The binder covered a patch of β-strands and adjoining loops on an HTH domain-containing protein from Lachnospiraceae, where valine, isoleucine and tyrosine side chains lay among lysines. The binder was a nanobody (VHH), numbered here sequentially along its chain rather than by an antibody scheme.

Target sequence: MLGGITPKANKKERAKQLIYELAETNSVVKSEDIVNLAEEKGISKRTLENAKKELGIKGKRIGESWYWKLDEIVKP

Starting nanobody: EVQLVESGGGLVQAGGSLRLSCVASGIPYFNYLLAWYRQPPGNERDWVATILGTTPSYADSVKGRFTVSRDNAKNTLYLQMNSLEPEDTATYYCWDFKYEIWGQGTLVTVSS

Computed backbone of the complex, before any changes:
């Protein structure tokens, strides 16, 4: 039961949980793919980017694509 | 310690083919991002191709001519280069995203 969380805080928490789930099995993801997955779950790109920033996730551009480095995330 | 060693470079005539290999040691991880770059003589290092898992991406200048692949059991990254052009002349490097390390490079010279 999700109680006591404002709608805005709940959205960011959902984005962080998505990132944690991906980090369990992936050391890197393509930005386009995680954005698309988040949108399928009702999580906007802006919310996802805010979660990325809060988690200290570093991005790196390779060619014309961006990749997120997930292997340094400390899961609480 | 992680090391990358490229091989397979050489002299080839325009229109020819070469297959480059990059053997990675010290990497126990299978779903990893690896890339090929090249540095033409007197120029900056340019991105050529990336493979994440089994999904490749290519620079426009090599699409349809180059194919990147990997054999995780052998910790080896491959670059199949077909229809080579003199502009493909460069030192080719493999690159590891996680450790941000480069190999020593292998020279490809394409003569007209």
């Amino acid at each position: 039961m999700l109680g006591g969380i404002t709608p805005k805080a709940n959205k960011k928490e959902r984005a962080k949980q998505l990132i944690y789930e991906l980090a369990e099995t992936n050391s890197v993801v393509k930005s386009e793919d995680i954005v698309n997955l988040a949108e399928e779950k009702g999580i906007s790109k802006r919310t996802l980017e805010n979660a990325k920033k809060e988690l200290g996730i570093k991005g790196k551009r390779i060619g014309e694509s961006w990749y997120w480095k997930l292997d340094e995330i400390v899961k609480p | 310690e992680v090391q990358l060693v490229e091989s397979g470079g050489g002299l080839v005539q325009a229109g020819g083919s070469l297959r480059l290999s990059c053997v990675a040691s010290g990497i126990p991880y299978f779903n990893y991002l690896l890339a090929w770059y090249r540095q033409p003589p007197g120029n900056e290092r340019d991105w050529v191709a990336t493979i994440l898992g089994t999904t490749p991406s290519y620079a426009d200048s090599v699409k349809g001519r180059f194919t990147v692949s990997r054999d995780n059991a052998k910790n080896t990254l491959y670059l199949q280069m077909n229809s080579l052009e003199p502009e493909d002349t460069a030192t080719y490097y493999c690159w590891d995203f996680k450790y941000e390390i480069w190999g020593q490079g292998t020279l490809v010279t394409v003569s007209s």

At the start, the binder's Leu33 (CDR1), Leu52 (CDR2), Trp95 and Phe97 (both CDR3) together covered target Val28, Ile62 and Tyr67, while its Glu100 formed a salt bridge with target Lys69. All structures and outcomes were computed, not measured, with each mutant judged by the interface score of a structure prediction model. Every mutant was made from, and compared with, the best design so far, called the baseline.

## Mutant 1

Leu52Trp + Lys98Glu was predicted to be harmful. Tryptophan kept the leucine's contact with target Tyr67 and added target Val29 and Lys30, but the binder's framework Trp47 lost target Ile62. In CDR3, Glu98 gained a hydrogen bond to target Ser27 yet lay near target Asp71, so repulsion may have offset the new contacts.

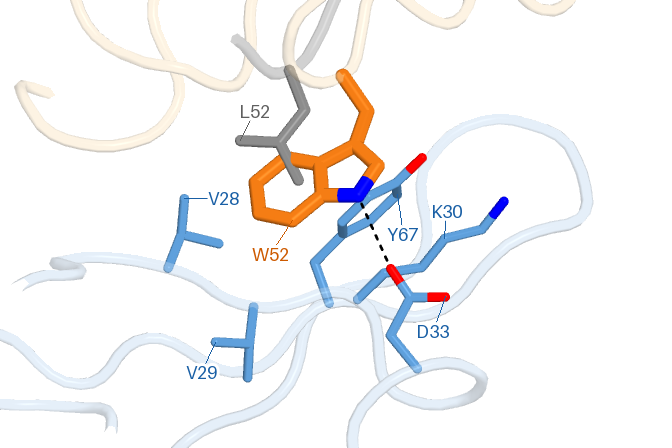
Leu52Trp is shown near target Val29, Lys30 and Tyr67, with the old side chain gray, the new one orange and target residues blue. Here and below, any dashes link polar atoms that lie close in one sampled model; the text follows the consensus of the predictions, so the two can differ.

## Mutant 2

Leu33Tyr + Phe97Leu was far less likely to bind, by the model. Both original residues had rested against target Val28, Ile62 and Tyr67, and the mutant could not be placed reliably. A bulky tyrosine may have crowded this patch, although the two substitutions were not separated.

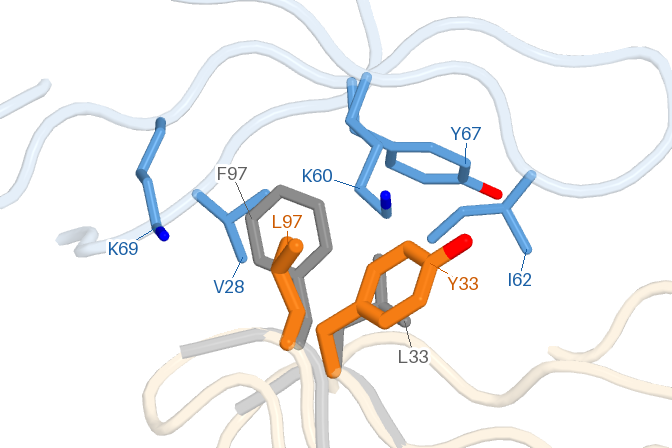
Leu33Tyr + Phe97Leu is overlaid on the baseline pose beside target Val28, Ile62 and Tyr67.

## Mutant 3

Pro28Ser + Tyr29Ser was predicted to be harmless but no improvement, so the baseline stood. Neither CDR1 position held a steady contact with the target before or after, which probably explains the indifference.

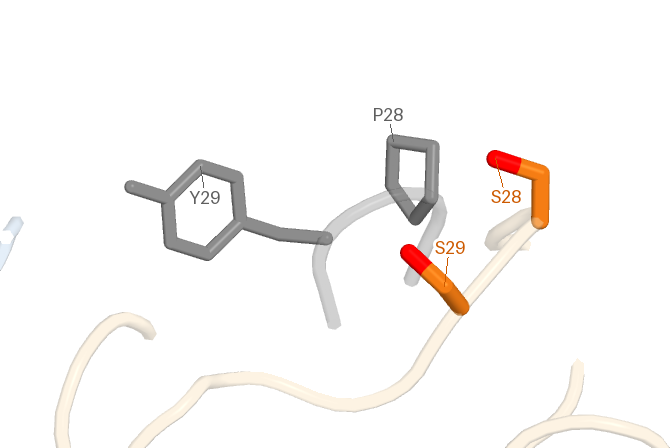
Pro28Ser + Tyr29Ser is shown with the old binder laid onto the new pose and no target residue close enough to draw.

## Mutant 4

Thr55Ser + Ser57Glu was expected to enhance affinity and became the baseline. In CDR2, Ser57 had only grazed target Lys30 and Tyr67. The longer, negatively charged glutamate formed a salt bridge with that lysine and hydrogen bonds to target Ser65 and Tyr67. Position 55 made no steady contact in either form, so Glu57 was the likelier contributor, though it was not tested alone.

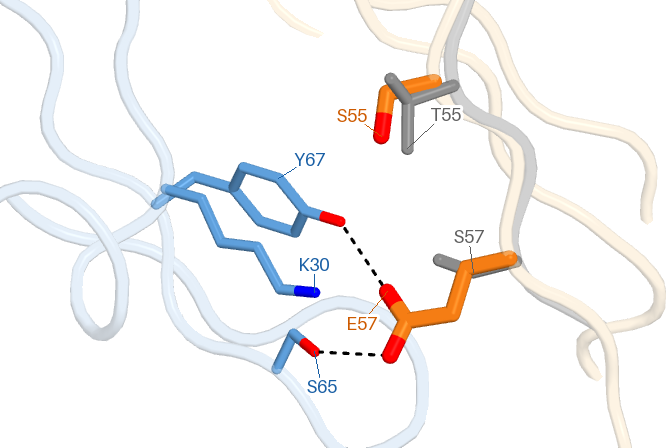
Thr55Ser + Ser57Glu is shown with target Lys30, Ser65 and Tyr67.

## Mutant 5

Leu33Val + Phe97Leu was predicted to be tolerated, leaving the baseline unchanged. Val33 touched target Val28 as well as the Ile62 and Tyr67 that Leu33 had contacted. Leu97 gave up target Tyr67 but gained a backbone hydrogen bond to target Lys69, and binder Glu100 added a salt bridge to target Lys60. Smaller aliphatic side chains thus seemed sufficient for this patch.

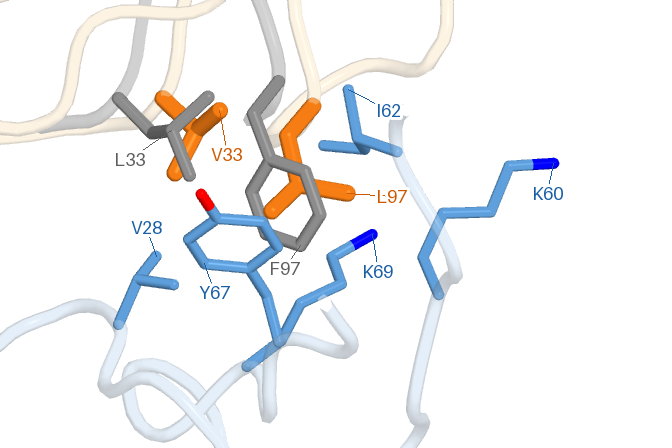
Leu33Val + Phe97Leu is shown with target Val28, Lys60, Ile62, Tyr67 and Lys69.

## Mutant 6

Leu33Gln + Thr50Gly was predicted to be severely damaging. Leu33 and the CDR2 residue Thr50 had both leaned on target Ile62, and the model found no dependable arrangement for the mutant. A polar amide at one position and no side chain at the other plausibly stripped that isoleucine of its nonpolar cover.

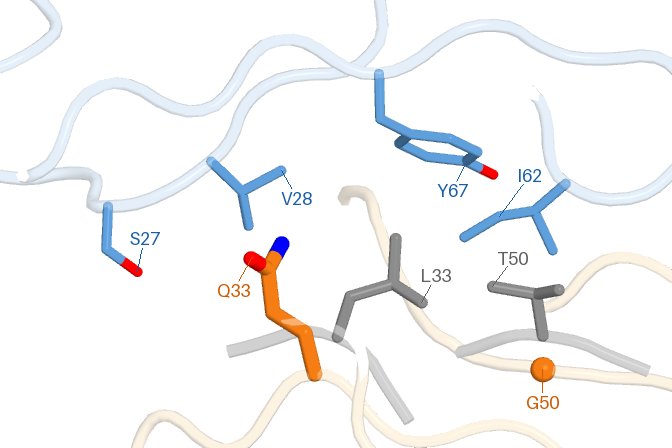
Leu33Gln + Thr50Gly is overlaid on the baseline pose near target Val28, Ile62 and Tyr67.

## Mutant 7

Leu52Gln + Phe97Trp was inferior by the score. Gln52 traded packing against target Tyr67 for contact with target Val28, including a hydrogen bond to its backbone. Trp97 lost the phenylalanine's contacts with target Lys60 and Tyr67, and binder Thr50 lost target Ile62. The new hydrogen bond apparently did not repay the lost packing.

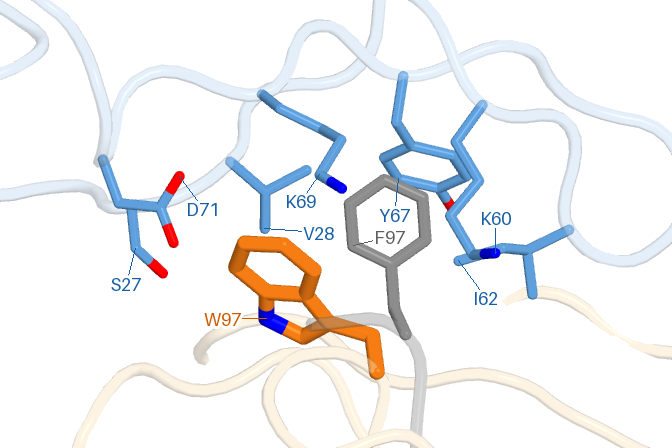
Phe97Trp is shown among target Val28, Lys60, Ile62, Tyr67 and Lys69.

## Mutant 8

Leu52Val + Trp95Asp was expected to reduce affinity sharply. Valine still reached target Tyr67, but Asp95 made no lasting contact where tryptophan had lain against target Lys60 and Ile62. Binder Phe97 also lost target Tyr67. Removing the large ring was the likelier cause, and a nearby lysine did not guarantee the aspartate a salt bridge.

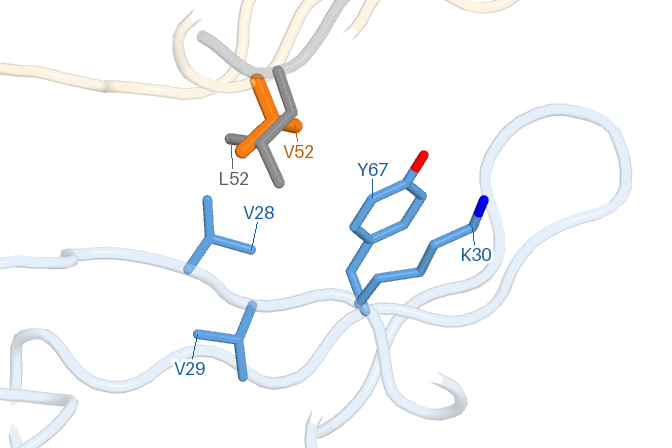
Leu52Val is shown beside target Val28, Val29, Lys30 and Tyr67.

## Mutant 9

With Glu57Asn + Trp95Asp, the model judged binding far less likely. No trustworthy pose emerged, so new contacts could not be read. The mutant lacked both the charge that had paired with target Lys30 and the ring that had covered target Ile62, and so probably weakened two parts of the interface at once.

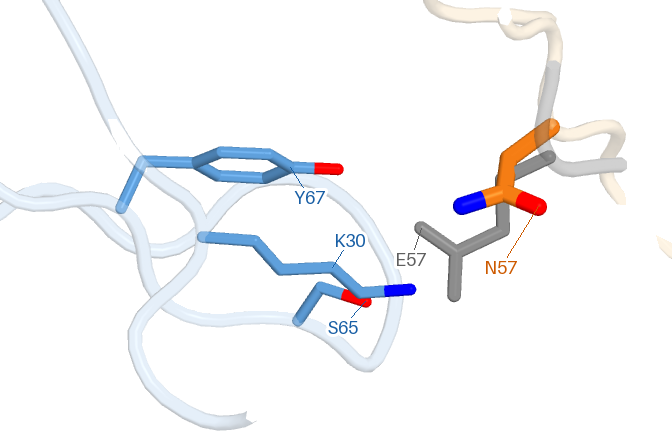
Glu57Asn is shown with target Lys30, Ser65 and Tyr67.

## Mutant 10

Tyr32Leu + Trp95Tyr was about level with the baseline by the score and was not kept. CDR1 position 32 only brushed the target in either form. Tyr95 still packed against target Ile62 and replaced packing against target Lys60 with a hydrogen bond, suggesting that a smaller aromatic ring could serve where aspartate had not.

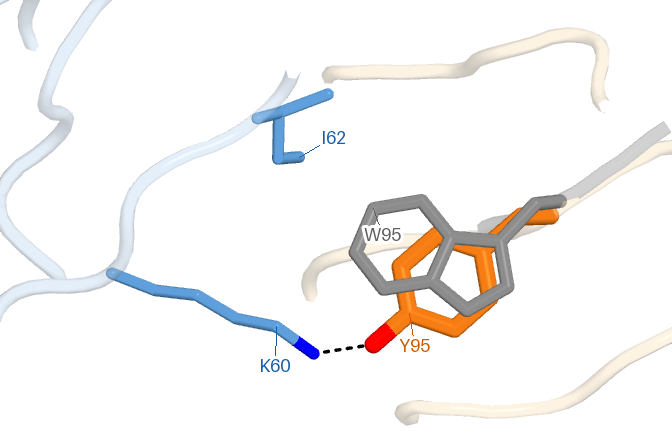
Trp95Tyr is shown beside target Lys60 and Ile62.

## Mutant 11

Tyr32Asp + Phe97Leu was predicted to be advantageous and was carried forward. Asp32, like the tyrosine, only skimmed target Ser27 and Val28. Leu97 retained target Val28, Lys60, Ile62 and Lys69 while losing target Tyr67. These contacts did not explain the gain. Leu97 had now appeared in a much worse, an unchanged and a better mutant, so its partner substitution or background evidently mattered.

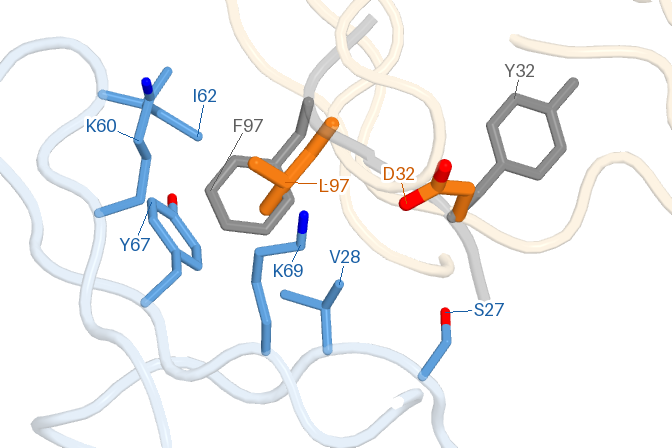
Tyr32Asp + Phe97Leu is shown with target Ser27, Val28, Ile62, Tyr67 and Lys69.

## Mutant 12

A reduction in affinity was expected for Leu33Pro + Lys98Glu. Proline gained target Val28 but let go of target Ile62, and binder Leu52 lost target Val29. Where Lys98 had made only glancing contacts, Glu98 formed a backbone hydrogen bond to target Lys69 but again sat near target Asp71. Either charge repulsion or proline's constrained backbone could have been responsible.

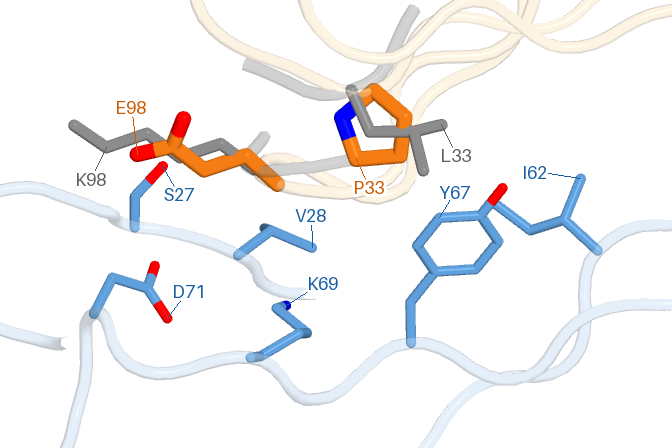
Leu33Pro + Lys98Glu is shown with target Val28, Ile62, Tyr67, Lys69 and Asp71.

## Mutant 13

Pro28Thr + Phe30Arg was predicted to be neutral, and the baseline stayed. Neither CDR1 position engaged the target steadily before or after. Elsewhere, binder Lys98 gained a backbone hydrogen bond to target Lys69 while binder Leu52 lost target Val29, shifts that may have balanced out.

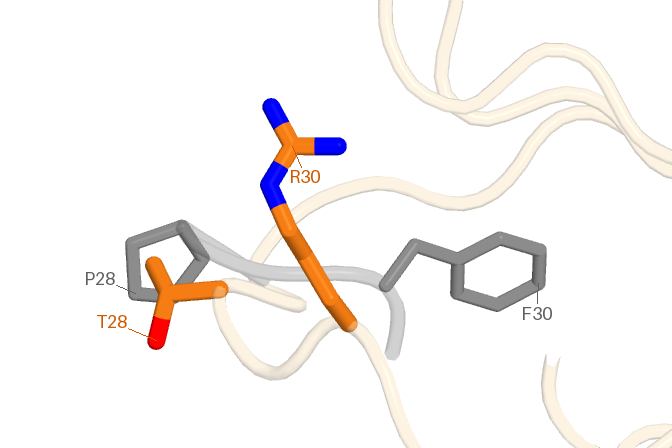
Pro28Thr + Phe30Arg is shown with the old binder laid onto the new pose and no target residue within drawing range.

## Mutant 14

Thr50Ser + Trp95Tyr was superior by the score and replaced the baseline. Ser50, like the threonine, lay at the fringe of target Ile62 and Tyr67, and Tyr95 kept target Ile62 while losing target Lys60. The gains appeared nearby, where binder Leu97 reached target Tyr67 and binder Lys98 made a backbone hydrogen bond to target Lys69. The smaller side chains may have let CDR3 settle more closely, but neither could be credited alone.

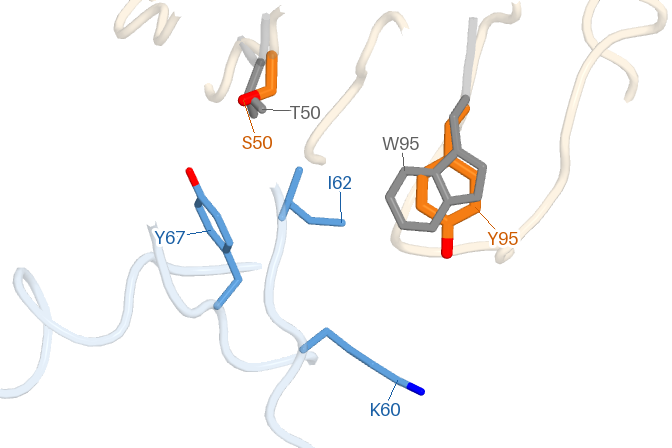
Thr50Ser + Trp95Tyr is shown with target Lys60, Ile62 and Tyr67.

## Mutant 15

Phe30Met + Pro56Thr left predicted affinity about the same and was not adopted. Methionine lost the phenylalanine's faint touch on target Ser27, and CDR2 position 56 had no steady contact either way, so little seemed to be at stake.

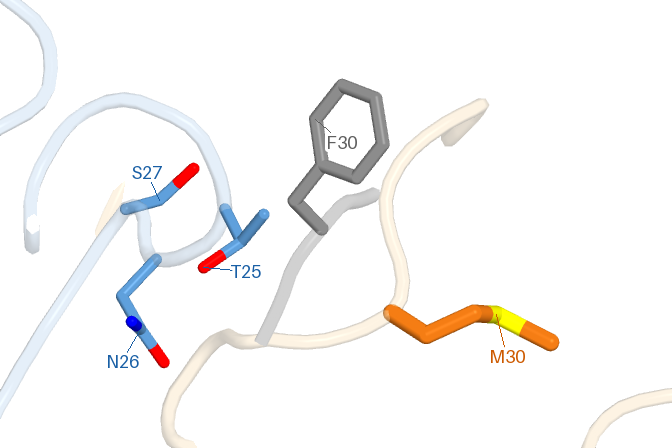
Phe30Met is shown near target Thr25, Asn26 and Ser27.

## Mutant 16

Tyr29Ser + Pro56Thr was predicted to be tolerated, without displacing the baseline. Both positions remained without steady target contacts. Binder Asn31 gained packing against target Thr25, which brought no evident benefit.

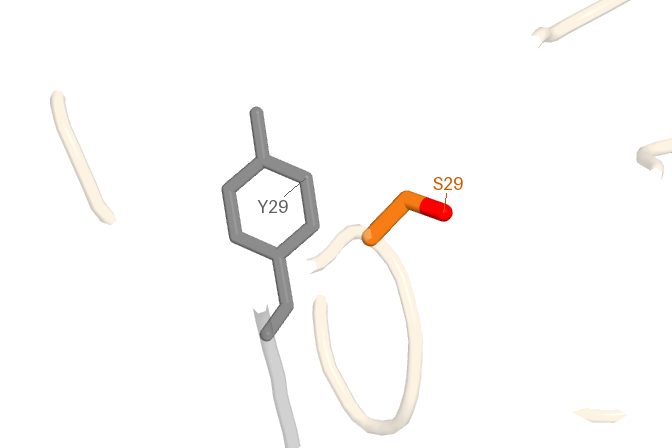
Tyr29Ser is shown with the old binder laid onto the new pose and no target residue near enough to draw.

## What the predictions favor

The best design overall was mutant 14, which carried Tyr32Asp + Thr50Ser + Thr55Ser + Ser57Glu + Trp95Tyr + Phe97Leu. It was far superior to the starting nanobody by the score, and its interface was modelled with confidence.

Final nanobody: EVQLVESGGGLVQAGGSLRLSCVASGIPYFNDLLAWYRQPPGNERDWVASILGTSPEYADSVKGRFTVSRDNAKNTLYLQMNSLEPEDTATYYCYDLKYEIWGQGTLVTVSS

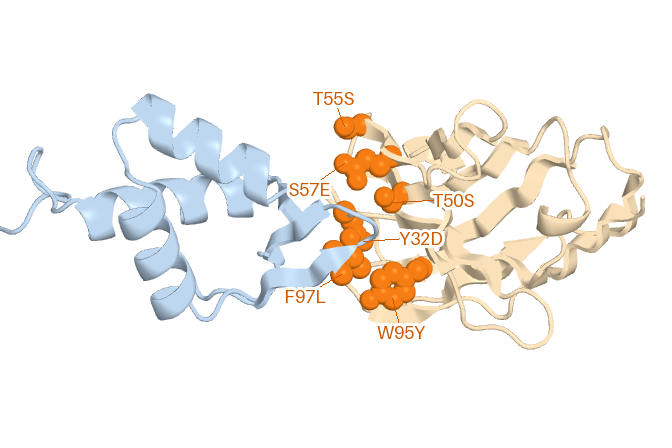
The whole final complex is shown with the target pale blue, the binder pale orange and the side chains that differ from the start as orange spheres.

The predictions favored nonpolar cover over target Val28, Ile62 and Tyr67. On the binder, this meant leucine at 33 (valine was tolerated alongside Leu97), leucine at 52, an aromatic ring at 95, and leucine or phenylalanine at 97. Around that core they favored acidic side chains that reached the target's lysines, with binder Glu57 pairing with target Lys30 and binder Glu100 with target Lys60 and Lys69. Binder Asn31 and Lys98 added backbone hydrogen bonds, while the substitutions tried at binder positions 28, 29, 30 and 56 mattered little.

Because substitutions came in pairs, the choices to avoid were inferences. The predictions disfavored binders with tyrosine, glutamine or proline at 33, aspartate at 95, or glutamate at 98 beside target Asp71. Glycine at 50, tryptophan or glutamine at 52 and tryptophan at 97 also appeared only in inferior mutants. Overall, the model preferred moderately sized hydrophobic side chains at the center and complementary charges at the rim.